The target was a bacterial CHRD domain-containing protein. Its site, approached here by a nanobody of 119 residues, consisted mainly of beta strands and their neighbouring loops.

Target sequence: MKKTLLIAAMLTFGAGQALAAAHFFSADASVNSNGALVVSFDEAGVGNATVLESLTAQGTAVYACINHGGKNPSASNKTTVTGAVRADGTFPATKNGRVRGSLEAGPPDEGNFACPSGQDLIIACVRYTDVLLTDLTNGVSIVPTGTFSRNFFSIPGSCPN

Starting nanobody: EVQLVESGGGLVQPGRSLTLSCAASGFTLTSLMVGWYRQAPGKQRELVAAIFYEDTVYADSVKGRFTISRDNAKNSIYLQMNSLRPEDTALYYCARMGPQRSRGSTAVWGQGTQVTVSS

Predicted starting complex, target first:
């Protein structure tokens, strides 16, 4: 019985739950001054429910050490970390089943990397791949457009100019 | 063709465990957000758990009892359900949260596997 109904619904509305279903109008990505990935989004068709949004990506960050008052980090005192980053948030629908908001994820932390006395830890650059914004409540997602990397300091071979 | 096929459902007593499996064909699960949803009679479908690489999300009602995992070599995801309760009774769906193709597009869904928890 339920299998027949699901098949009929899929045939009636195309792939999945298409009619009056949740969908993204846009999702725009940037990287803030802390090296975190920020995605702003605009979604419709969610009814009057609160939706759970999840921003996911693989983040790669180059951490380095810089002397107090120094201008350039040491090319030899650095570490590259790669890891999945995620941020979740709940967003109440506004009128007409519209949701707008933003989420901030990452960067992956530096782990056990530490700077010696007299130096400060900095992020030299960061990159995000496999970026996806998902409405987990409704099971829809979008690949954001925009900017997925940011360079704060140049390190030859690791962080471009 | 792109498919998700669930298995492992059944009738169990409260407090027991089940493992659900979901096999994907026609696409590769790696680097995708995938998960489990459930729908009880007369209720809306709700998220149970999702996974992206090693990062996981759980509904509050299942935290500490259910574990999602992924095996990329078998192109499959799993749901380990421990300490089952009658309110866990539902049809369980596996889903891939892929990018929308059009304004009305949604995730790829399996057909579901029934889990019934009762004495």
């Amino acid at each position: 019985m339920k299998k027949t109904l699901l098949i009929a619904a899929m045939l009636t509305f195309g792939a999945g739950q298409a009619l009056a279903a949740a969908h993204f109008f846009s999702a725009d990505a940037s990287v803030n001054s802390n090296g975190a990935l920020v995605v702003s989004f605009d979604e419709a068709g969610v009814g009057n429910a609160t939706v759970l949004e999840s921003l996911t990506a693989q983040g790669t960050a180059v951490y380095a050490c810089i002397n107090h008052g120094g201008k350039n980090p040491s090319a030899s005192n650095k570490t590259t970390v790669t890891g999945a980053v995620r941020a979740d948030g709940t967003f109440p629908a506004t009128k007409n089943g519209r949701v707008r908001g933003s989420l901030e994820a990452g960067p992956p932390d530096e782990g056990n990397f530490a700077c010696p006395s007299g130096q400060d830890l900095i992020i030299a650059c960061v990159r995000y791949t496999d970026v996806l914004l998902t409405d987990l409540t409704n099971g829809v997602s979008i690949v954001p457009t925009g900017t997925f990397s940011r360079n704060f300091f140049s390190i030859p071979g690791s962080c471009p100019n | 063709e792109v498919q998700l096929v669930e298995s492992g459902g059944g009738l169990v007593q409260p407090g027991r465990s089940l493992t659900l499996s979901c096999a994907a064909s026609g696409f590769t699960l790696t680097s995708l957000m995938v998960g489990w949803y459930r729908q009880a009679p007369g209720k809306q479908r709700e998220l149970v758990a999702a996974i992206f690489y090693e990062d996981t999300v759980y509904a509050d009602s299942v935290k500490g009892r259910f574990t999602i995992s992924r095996d990329n070599a078998k192109n499959s995801i799993y749901l380990q359900m421990n300490s089952l309760r009658p309110e866990d009774t539902a049809l369980y769906y596996c889903a891939r949260m892929g990018p929308q193709r059009s304004r009305g597009s949604t995730a790829v869904w399996g057909q579901g596997t029934q889990v019934t928890v009762s004495s």

All structures and binding changes were computed, not measured, and reflect how a structure prediction model rated each mutant's interface. Numbering is sequential along each chain, and residues belong to the binder unless marked as the target's.

In the starting model, CDR2 laid F52 against target T56 and A57, while Y53 hydrogen-bonded to target D130 and D55 formed a salt bridge with target R86. CDR1 residue M33 and framework residues Y37 and L47 gathered around target L136, and the CDR3 backbone bonded to target S141. Each mutant was made from and compared with the best sequence so far, called the working design.

For M to I at position 33, F to P at position 52 and G to Y at position 98, the predicted outcome was a large loss of affinity. The original residues, one in each CDR, had contacted target L136, T56, A57 and S141. The mutant could not be placed reliably, so no single replacement could be blamed.

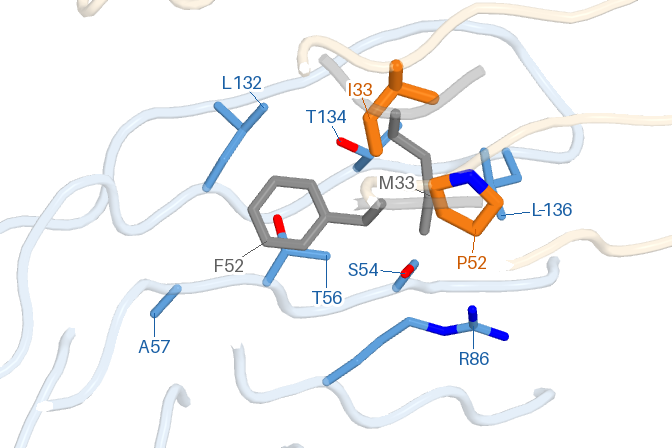
F to P at position 52 and M to I at position 33 near target T56, A57 and L136, with old side chains gray, new ones orange and target residues blue. Only one of the repeated predictions is pictured each time, with dashes for its possible hydrogen bonds; the text goes by what most predictions agree on, which may be fewer bonds.

Predicted affinity following R to W at position 103, in CDR3, turned out about the same. Arginine had rested on target H23, whereas tryptophan found no lasting partner. As the pose shifted, Q100 left target H23 and F24 and S105 gained a backbone hydrogen bond with target S141, perhaps an even trade. The replacement was not kept.

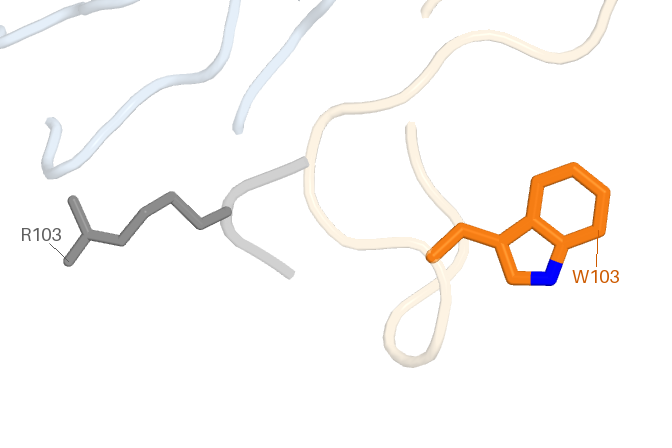
R to W at position 103, with no target residue near enough to draw.

In the mutant with F to E at position 52, G to D at position 104 and S to N at position 105, modelled binding was far weaker than in the working design. No dependable pose emerged. Since the two CDR3 residues had made little or no contact, suspicion fell on exchanging the CDR2 ring for a charge.

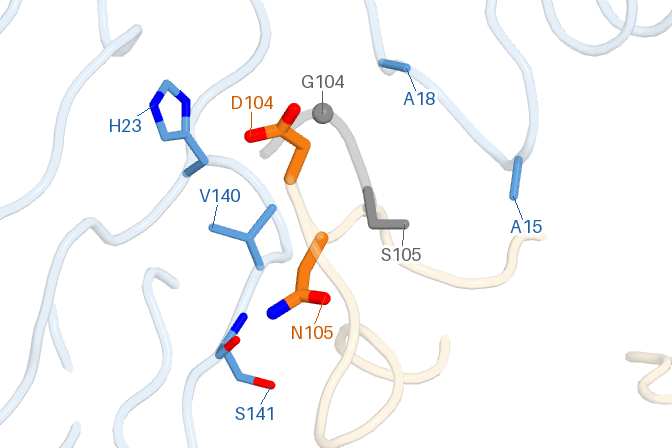
S to N at position 105 and G to D at position 104, near target A15, H23 and S141.

For F to G at position 52, Y to F at position 53 and G to K at position 98, the prediction was a steep fall in affinity. These replacements removed the ring lying on target T56 and A57 and the hydroxyl available to target D130, and added bulk near target S141. Without a trustworthy pose, their effects remained unclear.

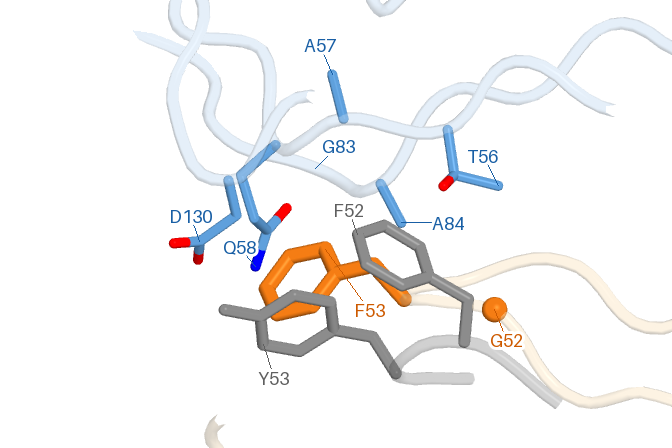
F to G at position 52 and Y to F at position 53, near target T56, Q58 and D130.

Computed affinity following F to Q at position 52, Q to S at position 100 and S to A at position 105 turned out far lower. Besides the F52 ring, the mutant gave up a glutamine that had lain against target H23 and F24. Its own contacts could not be established.

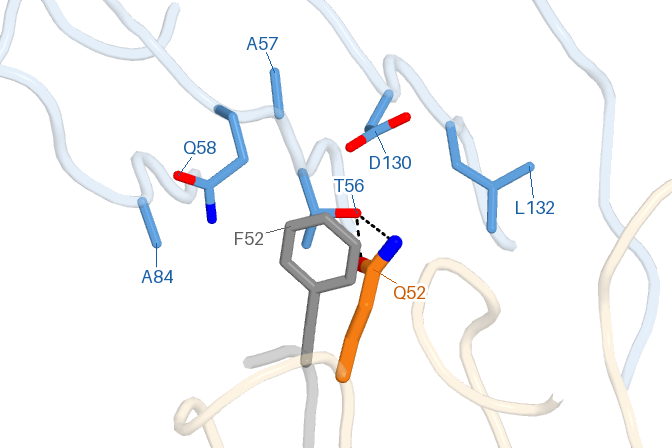
F to Q at position 52, near target T56 and A57.

With only F to L at position 52, the modelled bond with the target was weaker than in the working design. The pose was uncertain, but the replacement was isolated. Leucine is also hydrophobic, so target T56 and A57 probably suited the broad, flat ring in particular.

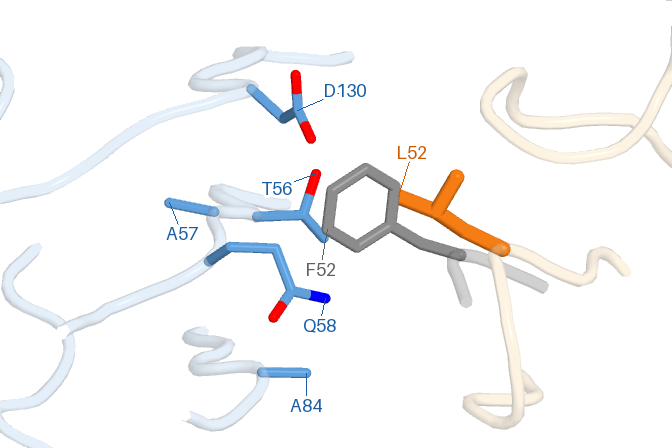
F to L at position 52, near target T56, A57 and Q58.

For R to Y at position 103, the predicted outcome was essentially no change in affinity. The pose moved, and tyrosine did not maintain arginine's contact with target H23. As with tryptophan, that contact appeared dispensable, and the working design stayed as it was.

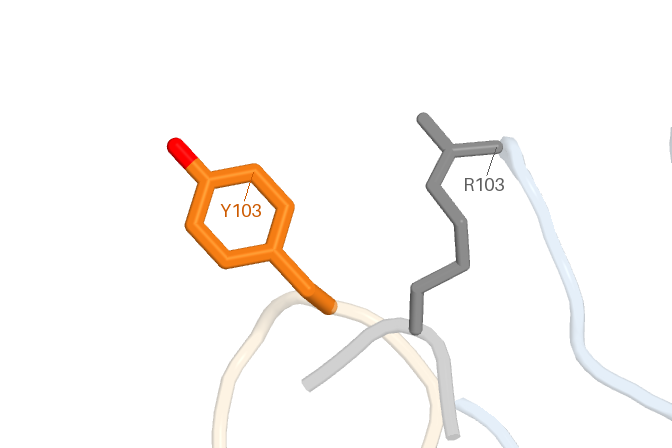
R to Y at position 103, with no target residue close enough to show.

Predicted affinity following F to T at position 52, D to E at position 55 and T to R at position 106 turned out much lower. D55 had paired with target R86, and T106 in CDR3 had only grazed target V140. The mutant had no reliable pose. Position 55 kept its charge, so the missing ring or the bulky arginine seemed likelier causes.

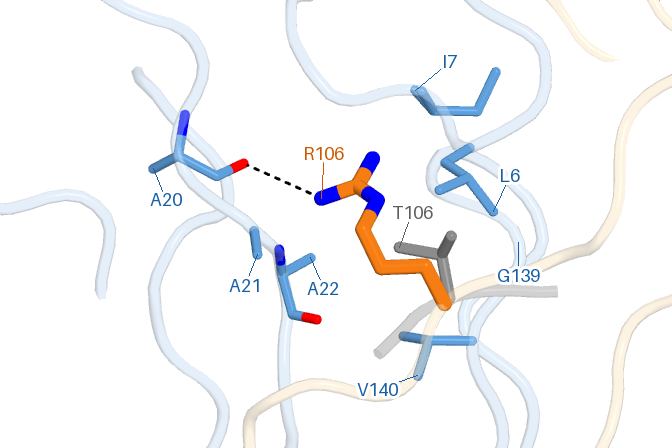
T to R at position 106, near target G139 and V140.

In the mutant with D to F at position 55, modelled binding was far stronger than in the working design. The salt bridge to target R86 gave way to packing along target A84, V85 and R86. The pose shifted, costing the Y53 hydrogen bond to target D130 and some packing by L47 and V57. Covering more of this strand apparently outweighed those losses, which is plausible because exposed salt bridges compete with water. This mutant became the working design.

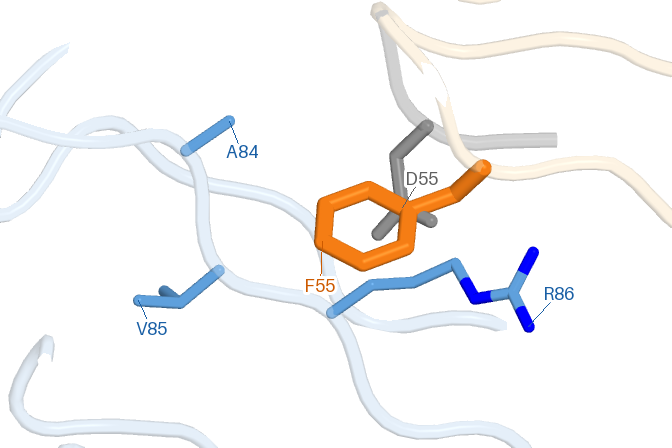
D to F at position 55, beside target A84, V85 and R86.

For P to A at position 99, Q to E at position 100 and S to G at position 102, the predicted outcome was a gain of affinity. Alanine surrendered most of proline's packing on target L132, I142 and V143. However, position 100 left target F24 and S141 to pair its backbone with that of target V143, as did the previously unengaged position 102. Y53 also regained its bond to target D130. A more flexible CDR3 may have aligned better with the target strand, and all three replacements were carried forward.

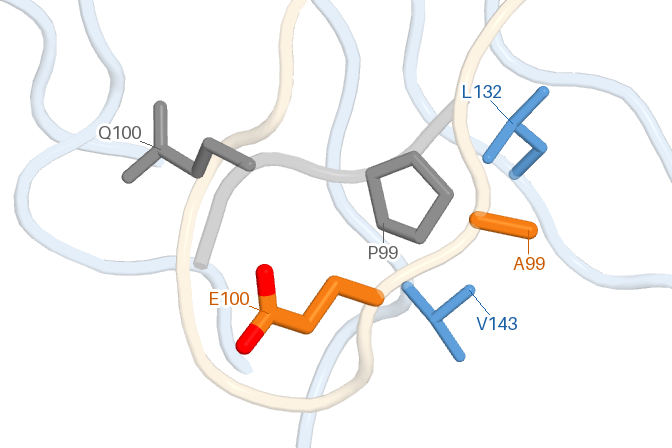
Q to E at position 100 and P to A at position 99, near target L132 and V143.

Computed affinity following F to Q at position 52, G to P at position 98 and R to Y at position 101 turned out far lower. Glutamine hydrogen-bonded to target T56 but lost target A57, and proline added packing on target S141. Tyrosine merely brushed target V143, where arginine had lain against both it and target F148. The backbone bonds from E100 and G102 to target V143 also vanished, suggesting that CDR3 had loosened.

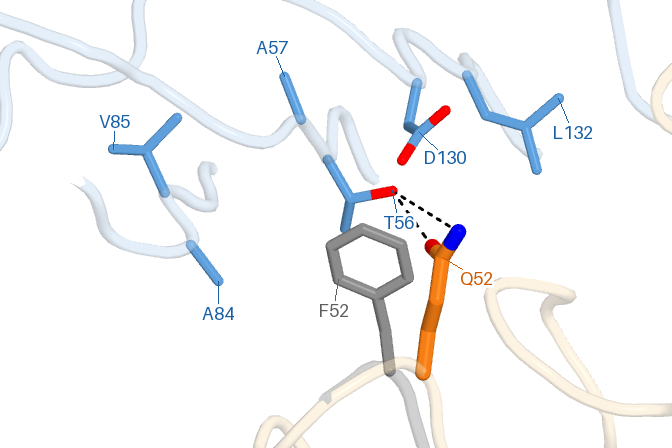
F to Q at position 52, near target T56, A57 and A84.

With Y to L at position 53, E to R at position 100 and R to K at position 101, modelled binding was weaker than in the working design. Leucine still touched target Q58 and A84, but its side chain could not hydrogen-bond to target D130. Lysine traded target F148 for target T145, while position 100 kept its backbone bond despite the charge reversal. The lost hydroxyl was one plausible cause.

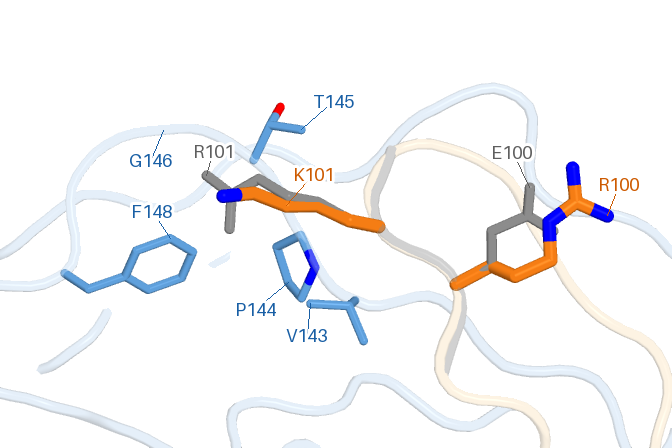
R to K at position 101 and E to R at position 100, near target V143, T145 and F148.

For T to I at position 56, in CDR2, the prediction was roughly unchanged affinity. Both residues bonded to target R86 through their backbone, which probably explained the tolerance. Contacts elsewhere were both gained and lost, and threonine was retained.

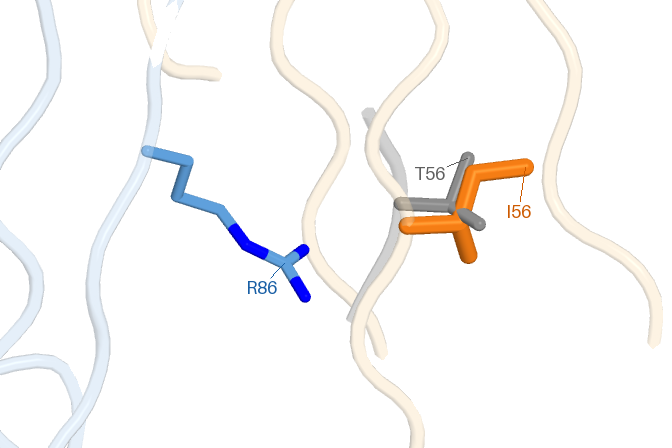
T to I at position 56, beside target R86.

Predicted affinity following F to L at position 52, now in the updated working design, turned out lower. Leucine reached target T56 but not target A57, and in the shifted pose R101 lost target V143. The smaller side chain seemed unable to span the patch that the ring had covered.

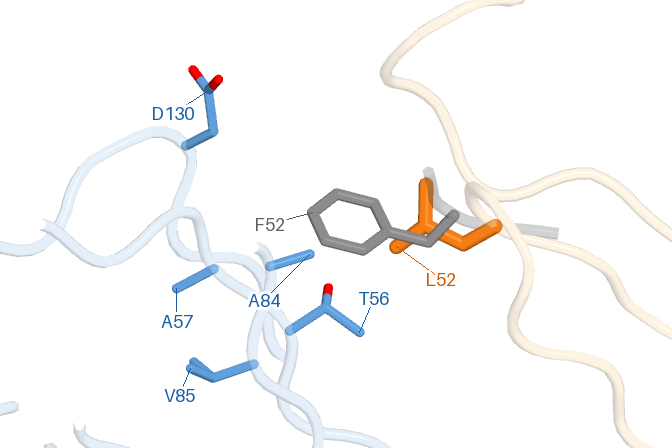
F to L at position 52, near target T56, A57 and V85.

In the mutant with S to N at position 31, F to E at position 55 and S to A at position 105, the modelled bond with the target was stronger than in the working design. In CDR1, asparagine packed against and hydrogen-bonded to target D130, which serine had scarcely reached. Glutamate restored the salt bridge to target R86 while still touching target A84, perhaps combining aspartate's charge with some of phenylalanine's reach. Alanine preserved the backbone bond to target S141, and E54 gained a hydrogen bond to the backbone of target A84. All three replacements were kept, though none could be credited alone.

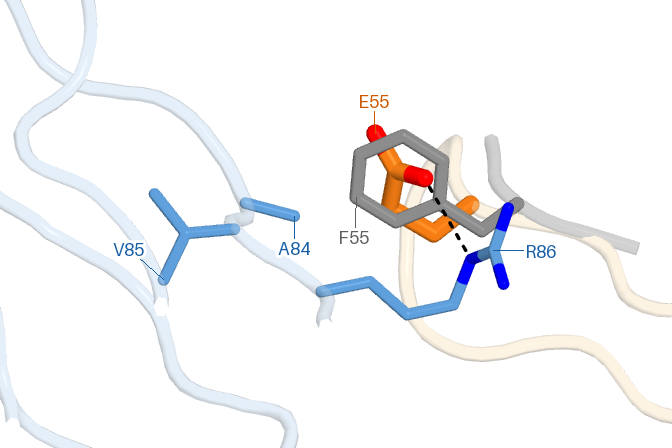
F to E at position 55, beside target A84, V85 and R86.

For M to I at position 97, in CDR3, the predicted outcome was a loss of affinity. Both side chains sat on target T134, so the local contacts did not explain it. Branched isoleucine may have nudged the loop, since R101 lost a hydrogen bond to the backbone of target G146.

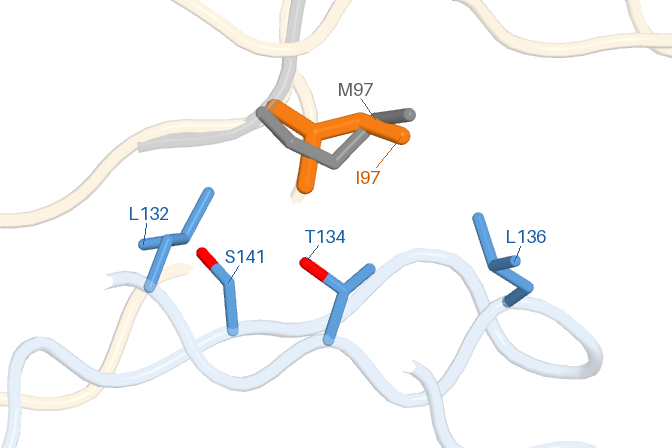
M to I at position 97, near target L132, T134 and S141.

Computed affinity following Y to N at position 53, G to A at position 98 and R to N at position 103 turned out far lower. N53 lost tyrosine's packing on target Q58 and A84 and its bond to target D130, while N103 made no stable contact. Alanine gained backbone bonds to target G139 and S141, but the pose shifted and N31 also left target D130. The new bonds apparently could not repay the losses around that aspartate.

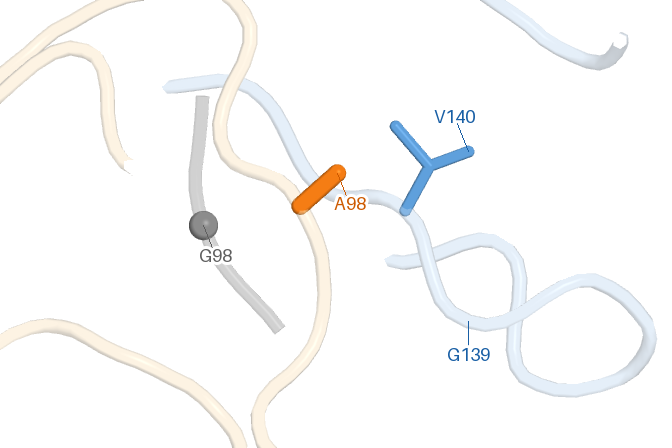
G to A at position 98, near target G139 and V140.

The best design overall carried N31, E55, A99, E100, G102 and A105. It had a confidently modelled interface and was predicted to bind far better than the start.

Final sequence: EVQLVESGGGLVQPGRSLTLSCAASGFTLTNLMVGWYRQAPGKQRELVAAIFYEETVYADSVKGRFTISRDNAKNSIYLQMNSLRPEDTALYYCARMGAERGRGATAVWGQGTQVTVSS

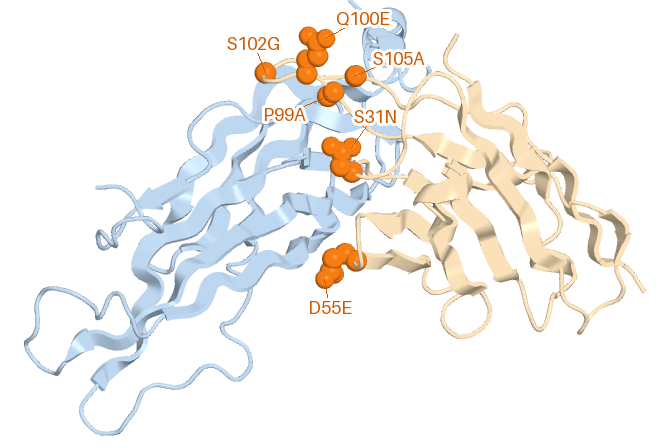
The whole final complex, with the target pale blue, the binder pale orange and side chains that differ from the start as orange spheres.

Against this target, the predictions favored an interface built on CDR2 side chains and the CDR3 backbone. They preferred phenylalanine at position 52 over target T56 and A57, and tyrosine at 53 and asparagine at 31 as hydrogen-bond partners for target D130, though the last two were varied only in combinations. Position 55 did best with a side chain long enough to reach both target A84 and R86. In CDR3, they favored methionine at 97, arginine at 101 and small residues at 99, 102 and 105, in a loop that paired with the target backbone from G139 to V143. Positions 56 and 103 tolerated the single replacements tried. The changes to avoid were isoleucine at 97, combinations that replaced G98 or Y53 and, most consistently, any loss of the aromatic ring at 52.